# Minibinder replacements against a PPOX class F420-dependent oxidoreductase

The target was a TIGR03668 family PPOX class F420-dependent oxidoreductase from an Actinomycetes bacterium, possibly just one domain of it.

Target sequence: MPGGSCAGIDELPEAARGILEAARRAFLSTVAADGQPHTVPVCFALRDGAVVTAVDHKPKRGGELARITNIKGHPQAALAVDRWDEDWRRLGWVMLQGEAAVEGPGSADAELAARYPQYRDRPPEGVVISLQPKRIIYWTWTP

The site was a face of strands bordered by loops and a short helix. The binder had 74 residues and three helices.

Starting design: HHRRRASSAFLRPLWEKMLAILIAAFLRYIRRNGDDDDEDEFDRALMRLFRRFMRQMFRLQFGDDDDEFDDFMN

Computed backbone of the complex, before any changes:
């Protein structure tokens, strides 16, 4: 069963890299102070060996989103993408693991607009999370 | 030929749930163990969890036959 690990996006095998480049939805996981994982679906883009994702809207009531609080307290995070197909030979996933940081709004507008029509029309309003991978684990049915 | 036993409407959400579980397992592992742990052992444990999930998907799609699953995955 072909799977593996590497240290950076540039080292991914072609099959796994294709999954990362084609995916338009990812799962972002962060860890609360009590150790509880928090996982949400996100849009994302690639930026210079990192992945970036933005919060769509500013908080209306002043509350900080759990994933932002979590990253500030514990910067280790993970992002996973997949390819689902009813032909299971096309199945695969990639999990990027590393350190996340919070950036100001707009820092990933160009990268996100390149991947998402809705962001070309209206850039996301909230902060940006960047994840610098330190370890990537992947699996593809077909190498 | 394998016979289908479950609609595809259930398989994709199950696949997505499993991916979230794999990520969460990794984050619990790092939180508890830090950077000094045996990464190869964790990778093997993660792959065992994923293989168990694929077995459940196979059972839902094709019925219970562990020998058929092993052939299918190898």
């Amino acid at each position: 069963m072909p799977g593996g690990s590497c240290a950076g996006i540039d080292e991914l095998p072609e099959a796994a890299r294709g999954i990362l480049e084609a995916a338009r939805r990812a799962f972002l996981s962060t860890v609360a102070a009590d150790g509880q994982p928090h996982t949400v679906p996100v849009c994302f883009a690639l930026r210079d060996g990192a992945v970036v994702t933005a919060v769509d809207h500013k908080p209306k009531r002043g509350g900080e989103l759990a994933r932002i609080t979590n990253i500030k307290g514990h910067p280790q995070a993970a992002l996973a993408v997949d390819r689902w197909d009813e032909d299971w030979r096309r199945l695969g996933w990639v999990m990027l693991q590393g350190e996340a940081a919070v950036e100001g709004p707009g820092s990933a507008d160009a990268e996100l607009a390149a991947r998402y029509p809705q962001y070309r029309d209206r850039p996301p309003e909230g902060v940006v999370i960047s994840l610098q991978p330190k370890r990537i684990i992947y699996w593809t049915w077909t190498p | 030929h394998h016979r289908r036993r479950a609609s595809s409407a259930f398989l994709r959400p199950l696949w997505e749930k499993m991916l979230a579980i794999l990520i969460a397992a990794f984050l619990r592992y790092i939180r508890r163990n830090g950077d000094d742990d045996d990464e190869d052992e964790f990778d093997r444990a993660l792959m065992r969890l994923f293989r168990r999930f694929m077995r459940q998907m196979f059972r839902l799609q094709f019925g219970d036959d562990d020998d058929e699953f092993d052939d299918f995955m190898n």

All structures and binding effects here came from computational prediction, not laboratory tests. Each candidate was made from, and compared with, the best design so far. Names such as W84 denote target residues, while binder residues are given by position.

## R to I at position 12, E to D at 16, M to I at 47, F to V at 72

Position 12 lay against W84 near the like-charged R25, and 16 formed a salt bridge with R25. Position 47 touched W93, and 72 touched W88 and W141. With these replacements, the binder was predicted to far underperform the starting design. The bridge and the W93 and W88 contacts disappeared, and these losses may have added up.

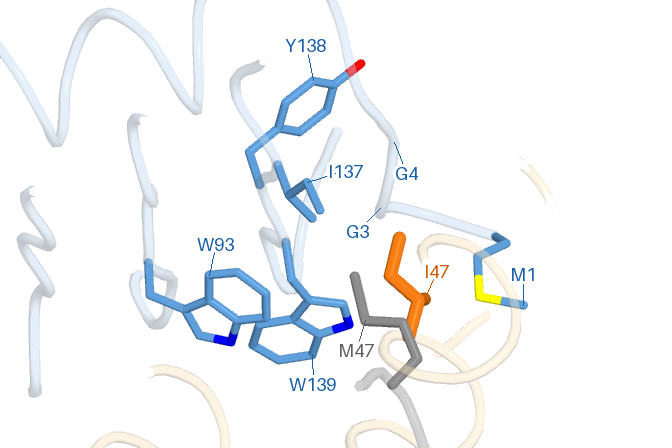
M to I at position 47 near target W93, I137 and W139, with the old side chain gray, the new one orange and target residues blue. Throughout, dashed lines are the polar contacts of just the one model drawn; some don't hold up in repeat predictions, and the text doesn't count them.

## E to D at position 16

This first-helix glutamate paired with R25. Shortening it alone gave a predicted improvement in binding, and the replacement was carried forward. Aspartate kept the bridge but also approached the like-charged D82, so the contacts did not explain the gain.

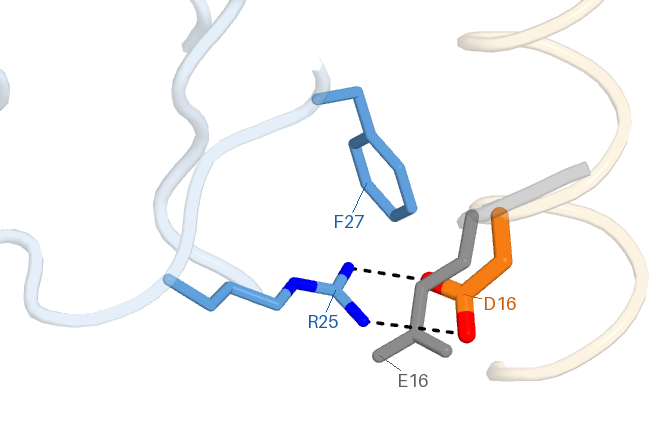
E to D at position 16, with target R25 and F27.

## A to N at position 9, W to M at 15, F to Y at 72

Position 9 grazed E86, and 72 touched W88 and W141. The tryptophan at 15 hydrogen-bonded to D82 and nestled against W84, L91 and W93. The predicted verdict was a large impairment, with no reliable placement on the target. Methionine lacks tryptophan's broad ring and hydrogen-bond donor, a plausible cause.

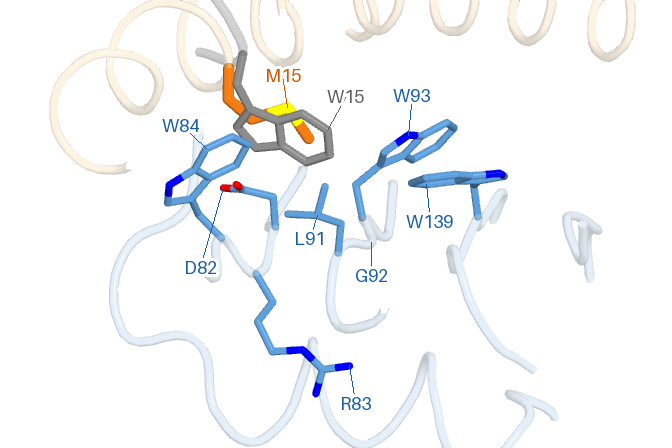
W to M at position 15, with target D82, W84, L91 and W93.

## L to A at position 19, F to W at 42, M to F at 57

Position 19 rested on D82 and W93, 42 brushed R135 and I137, and 57 met W84 and W88. This candidate was predicted to fall far below the best design so far, and its docking was uncertain. Alanine may have left a gap, or the larger rings may have crowded their neighbors.

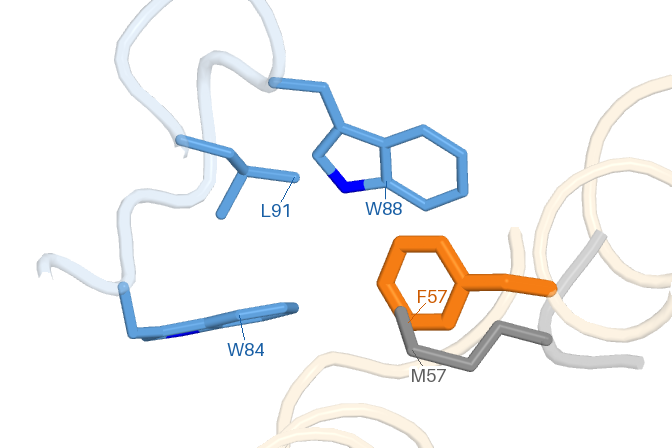
M to F at position 57, with target W84, W88 and L91.

## D to L at position 16, L to Y at 27, D to I at 36, E to S at 39

Positions 16 and 39 bridged to R25 and R135, while 27 lay along S29, T30 and V31. Loop position 36 had no lasting contact. The replacements brought a predicted decline in binding. Leucine reached F27 and tyrosine hydrogen-bonded to the Q76 backbone, perhaps too little to offset the lost salt bridges.

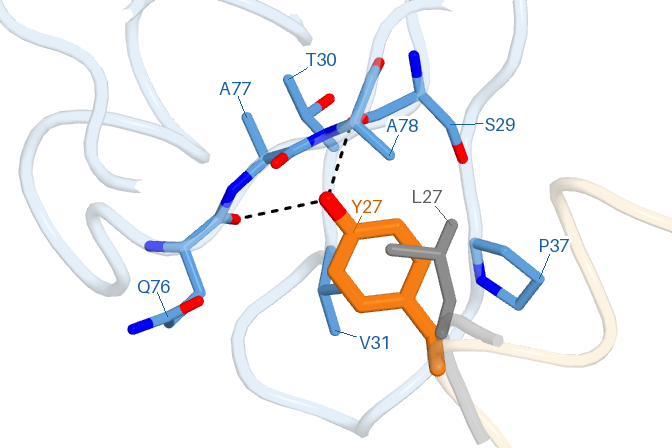
L to Y at position 27, with target S29, V31, Q76 and A77.

## R to W at position 12, R to E at 31, L to Q at 46

These positions touched W84, V31 and I137, respectively. The computed effect was a large impairment. Positions 12 and 46 kept their partners, while 31 shifted to G35. Polar glutamine may have suited I137 poorly, but no replacement was tested separately.

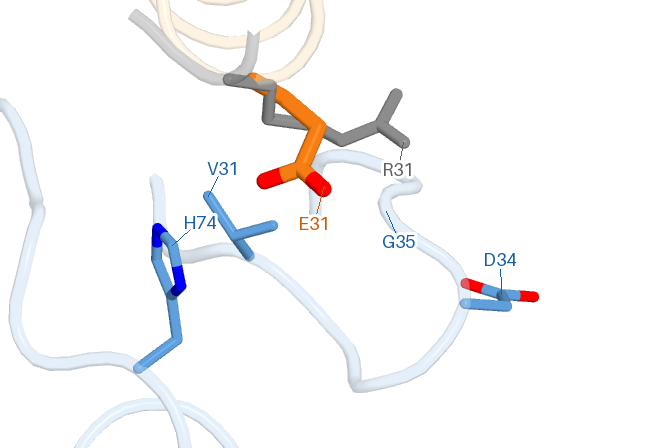
R to E at position 31, with target V31, D34, G35 and H74.

## L to H at position 46, R to E at 51, F to L at 62

Along the second helix, 46 contacted I137, 51 skimmed M1, and 62 leaned on W88. So altered, the binder was predicted to trail the best design so far by a wide margin. Histidine moved to W93 and M95, and the other two lost contact. Reduced nonpolar cover of I137 and W88 may have mattered.

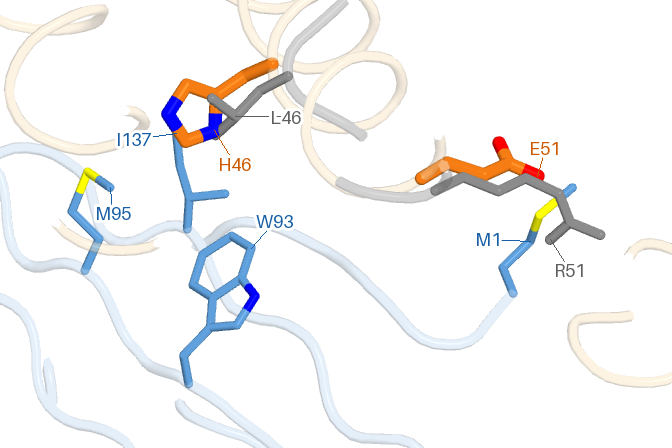
L to H at position 46 and R to E at 51, with target M1, W93, M95 and I137.

## S to P at position 8, W to E at 15, E to P at 39

Position 8 brushed W84, E86 and W88, 15 occupied the patch around D82 and W93, and 39 paired with R135. The result was a steep predicted decline, without a dependable binding pose. Glutamate at 15 would have removed the ring and put negative charge beside D82, a likely contributor.

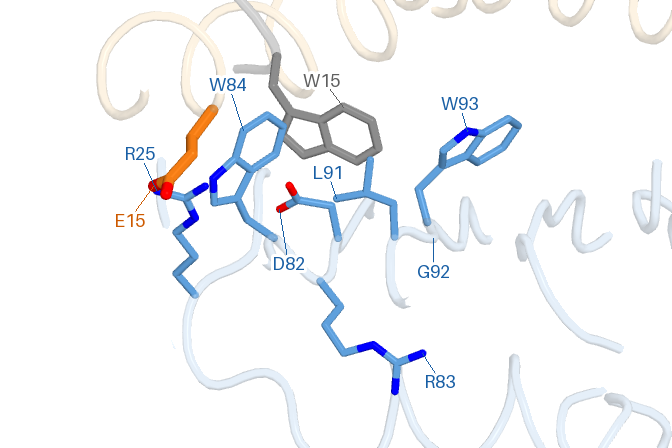
W to E at position 15, with target D82, W84, L91 and W93.

## S to Y at position 8, R to Y at 12, F to Q at 42

Position 12 lay on W84, while 8 only grazed the W84 to W88 stretch and 42 grazed R135 and I137. A large impairment was predicted. Both tyrosines packed against W84, and glutamine made no stable contact. The contacts offered no clear explanation.

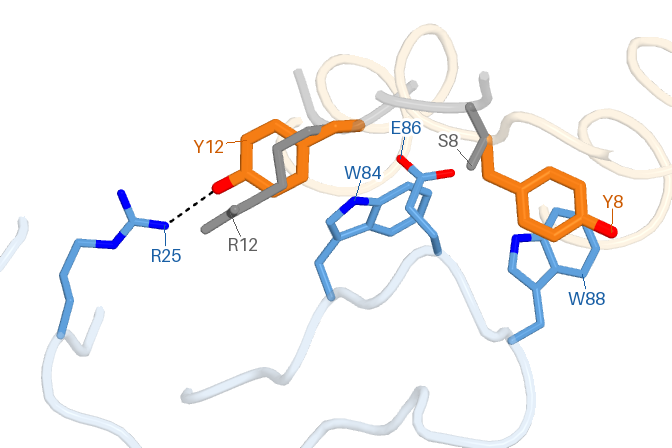
S to Y at position 8 and R to Y at 12, with target R25, W84, E86 and W88.

## R to F at position 12, W to S at 15, D to T at 43

Positions 12 and 15 shared W84, with 15 also bonding to D82. Position 43 bridged to R135, hydrogen-bonded to S5 and touched I137. This binder was predicted to do far worse than the best design so far and could not be placed reliably. Losing both a large ring and an ion pair may have removed too much support.

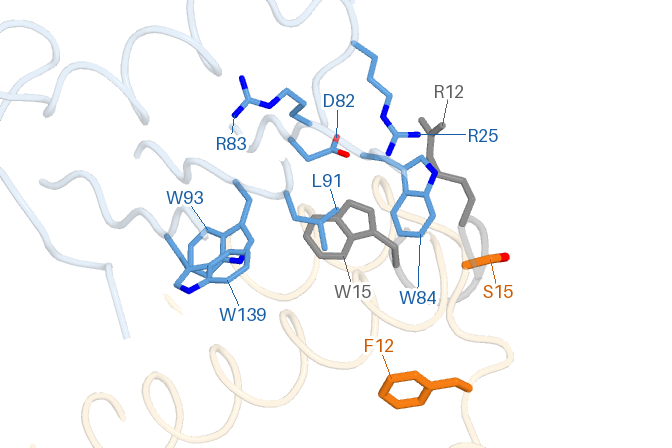
W to S at position 15 and R to F at 12, overlaid on the earlier design's pose, with target R25, D82, W84 and W93.

## W to G at position 15, R to Q at 31, M to T at 47, F to L at 72

Position 15 filled the patch beside D82, 31 touched V31, 47 met W93 and W139, and 72 met W88 and W141. Predicted binding dropped sharply, and no trustworthy pose emerged. Glycine offers no side chain and destabilizes helices, though the other replacements may have contributed.

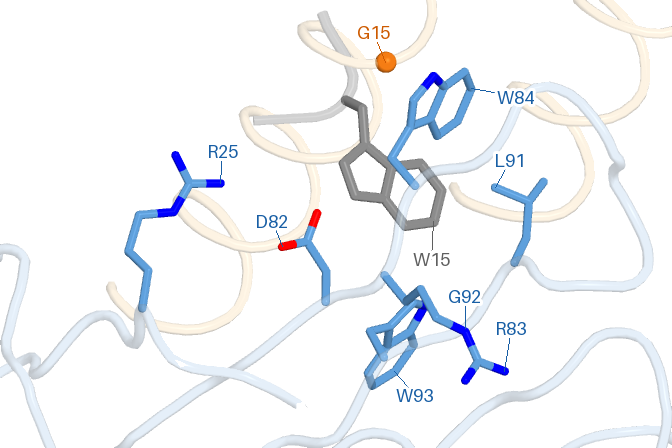
W to G at position 15, with target D82, W84, L91 and W93.

## S to H at position 8, W to T at 15, F to L at 72

Position 8 lightly touched the E86 region, 15 contacted D82, W84, L91 and W93, and 72 contacted W88 and W141. The prediction was a severe impairment with an unresolved pose. Every candidate lacking tryptophan at 15 had ended this way, suggesting an anchor, although it was never replaced alone.

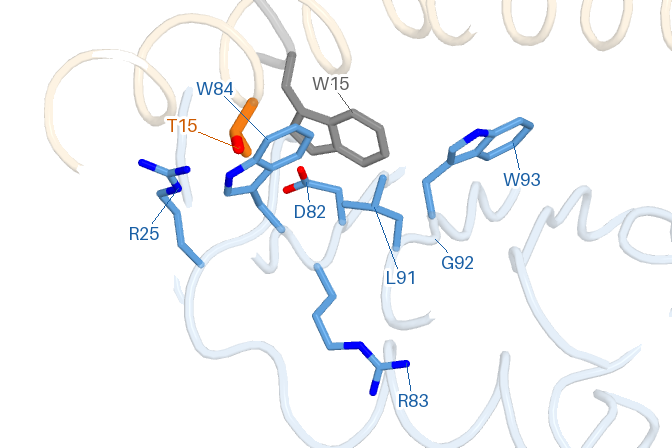
W to T at position 15, with target D82, W84, L91 and W93.

## S to P at position 8, A to I at 20, F to Y at 26

On the first helix, 8 skimmed the E86 region, 20 had no consistent partner, and 26 lay on M95 and Q97. With these replacements, the binder was predicted to outperform the best design so far, and all three were kept. Proline packed against E86, isoleucine reached F27 and T39, and tyrosine met A78 and Q97. Filling unused space at 20 was a plausible benefit, though not an isolated one.

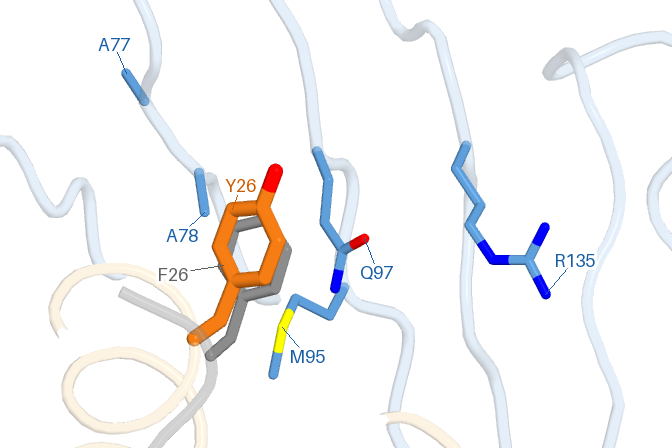
F to Y at position 26, with target A78, M95 and Q97.

## A to L at position 24

This first-helix alanine sat against P37. Enlarging it gave a predicted decline in binding. Leucine still touched P37, but position 27 lost that contact and 7 lost its hydrogen bond to E86. Despite gains at M95 and W88, the added bulk may have nudged the helix out of place.

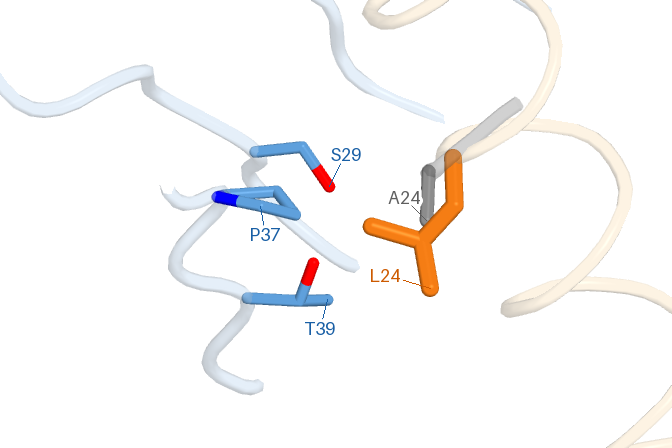
A to L at position 24, with target S29, P37 and T39.

## E to A at position 68

This third-helix glutamate had no sustained target contact. The predicted effect was a probable wash, and the replacement was not kept. Alanine also stayed clear of the target, which likely explained the indifference.

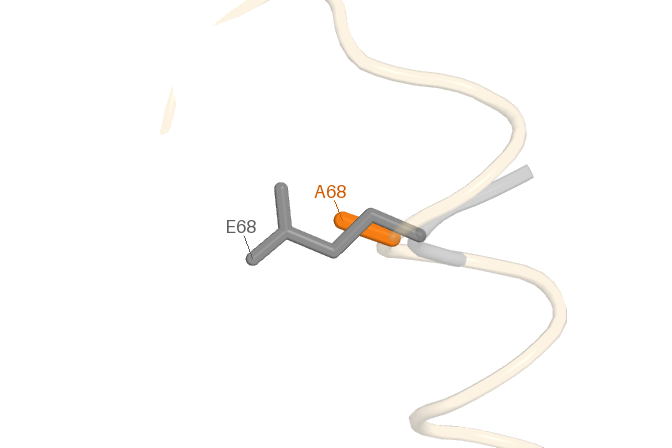
E to A at position 68, with no target residue close enough to draw.

## A to F at position 24, R to L at 28, M to Y at 73

Positions 24 and 28 both touched P37, and 73 touched W141. This candidate was predicted to lag far behind the best design so far, with no credible docking. Phenylalanine at 24 may have worsened the crowding suspected for leucine.

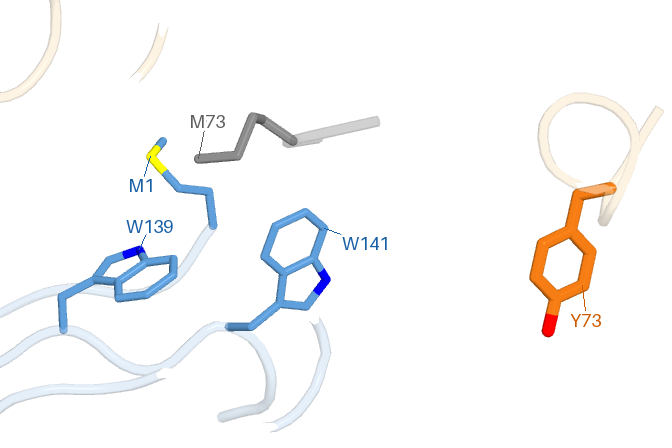
M to Y at position 73, overlaid on the earlier design's pose, with target M1, W139 and W141.

## A to H at position 9, L to H at 19, Y to H at 26

Position 9 brushed W84 and E86, 19 rested on D82 and W93, and 26 on A78 and Q97. The histidines brought a large predicted decline. Positions 19 and 26 gained hydrogen bonds to D82 and the A78 backbone, but 15 and 19 both left W93. The polar bonds apparently could not make up for disturbed packing.

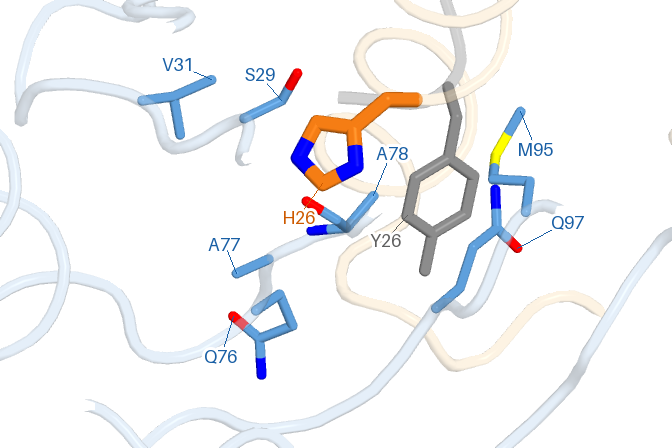
Y to H at position 26, with target A77, A78, M95 and Q97.

## F to Y at position 50

This second-helix ring lay against W93 and W139. The computed verdict was a probable wash, and phenylalanine stayed. Tyrosine kept both partners, suggesting that its hydroxyl was tolerated but added little.

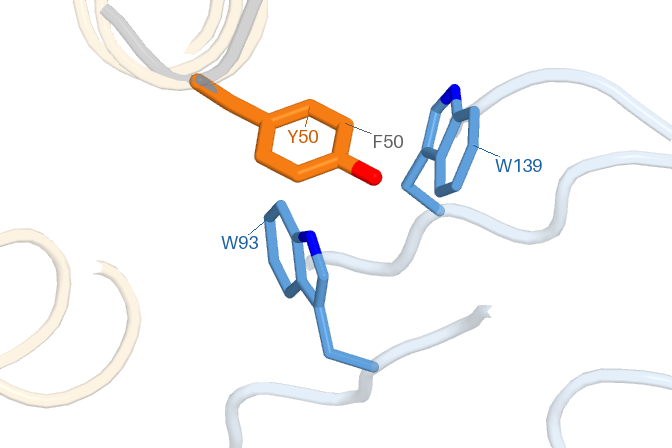
F to Y at position 50, with target W93 and W139.

## I to L at position 23, E to P at 39, F to A at 53, F to W at 58

Position 23 lay on S29, A78, L79 and A80, 39 bridged to R135, 53 had no regular contact, and 58 touched W88. With these replacements, the binder was predicted to outperform the best design so far, and all four were kept. Leucine traded L79 for F27 and M95, proline touched R135 without the bridge, alanine remained free, and tryptophan stayed on W88. Better nonpolar fit may have helped, but no single replacement could be credited.

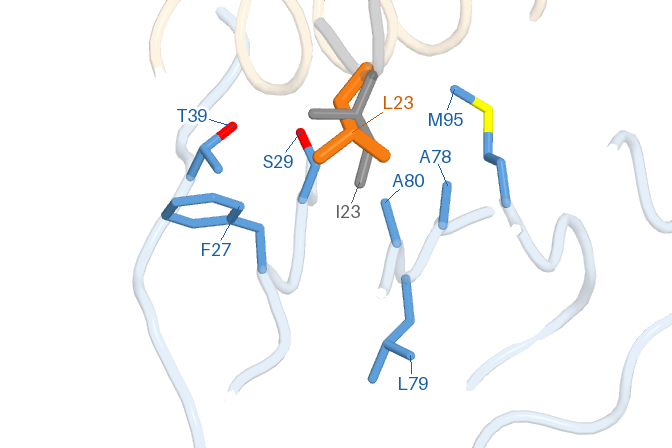
I to L at position 23, with target F27, S29, A78, A80 and M95.

## The final design

That candidate was the best overall, predicted to be far better than the start, with a confidently modelled interface. It carried the replacements kept at positions 8, 16, 20, 23, 26, 39, 53 and 58.

Final sequence: HHRRRASPAFLRPLWDKMLIILLAAYLRYIRRNGDDDDPDEFDRALMRLFRRAMRQMWRLQFGDDDDEFDDFMN

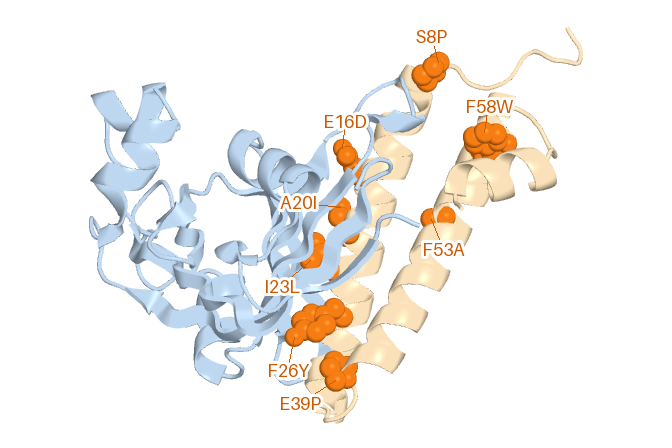
The whole final complex, with the target pale blue, the binder pale orange and side chains that differ from the start as orange spheres.

## What this target wants from a binder

The predictions favored tryptophan at binder position 15, bonding to D82 amid W84, L91 and W93. They favored aliphatic side chains at 19, 20, 23 and 27 across the strand face, tyrosine or phenylalanine at 26, and a small residue at 24 against P37. Either phenylalanine or tyrosine served at 50, while large nonpolar residues at 54, 57, 58, 62 and 72 covered W88.

Among charged residues, the predictions preferred aspartate to glutamate at 16, opposite R25. Aspartates at 40 and 43 paired with R135, and the bridge from 39 appeared dispensable.

The predictions argued against bulk at 24. They also disfavored losing the ring at 15, replacing arginine at 12, and putting polar residues at 19 or 46, though those changes were only tested in combination with others.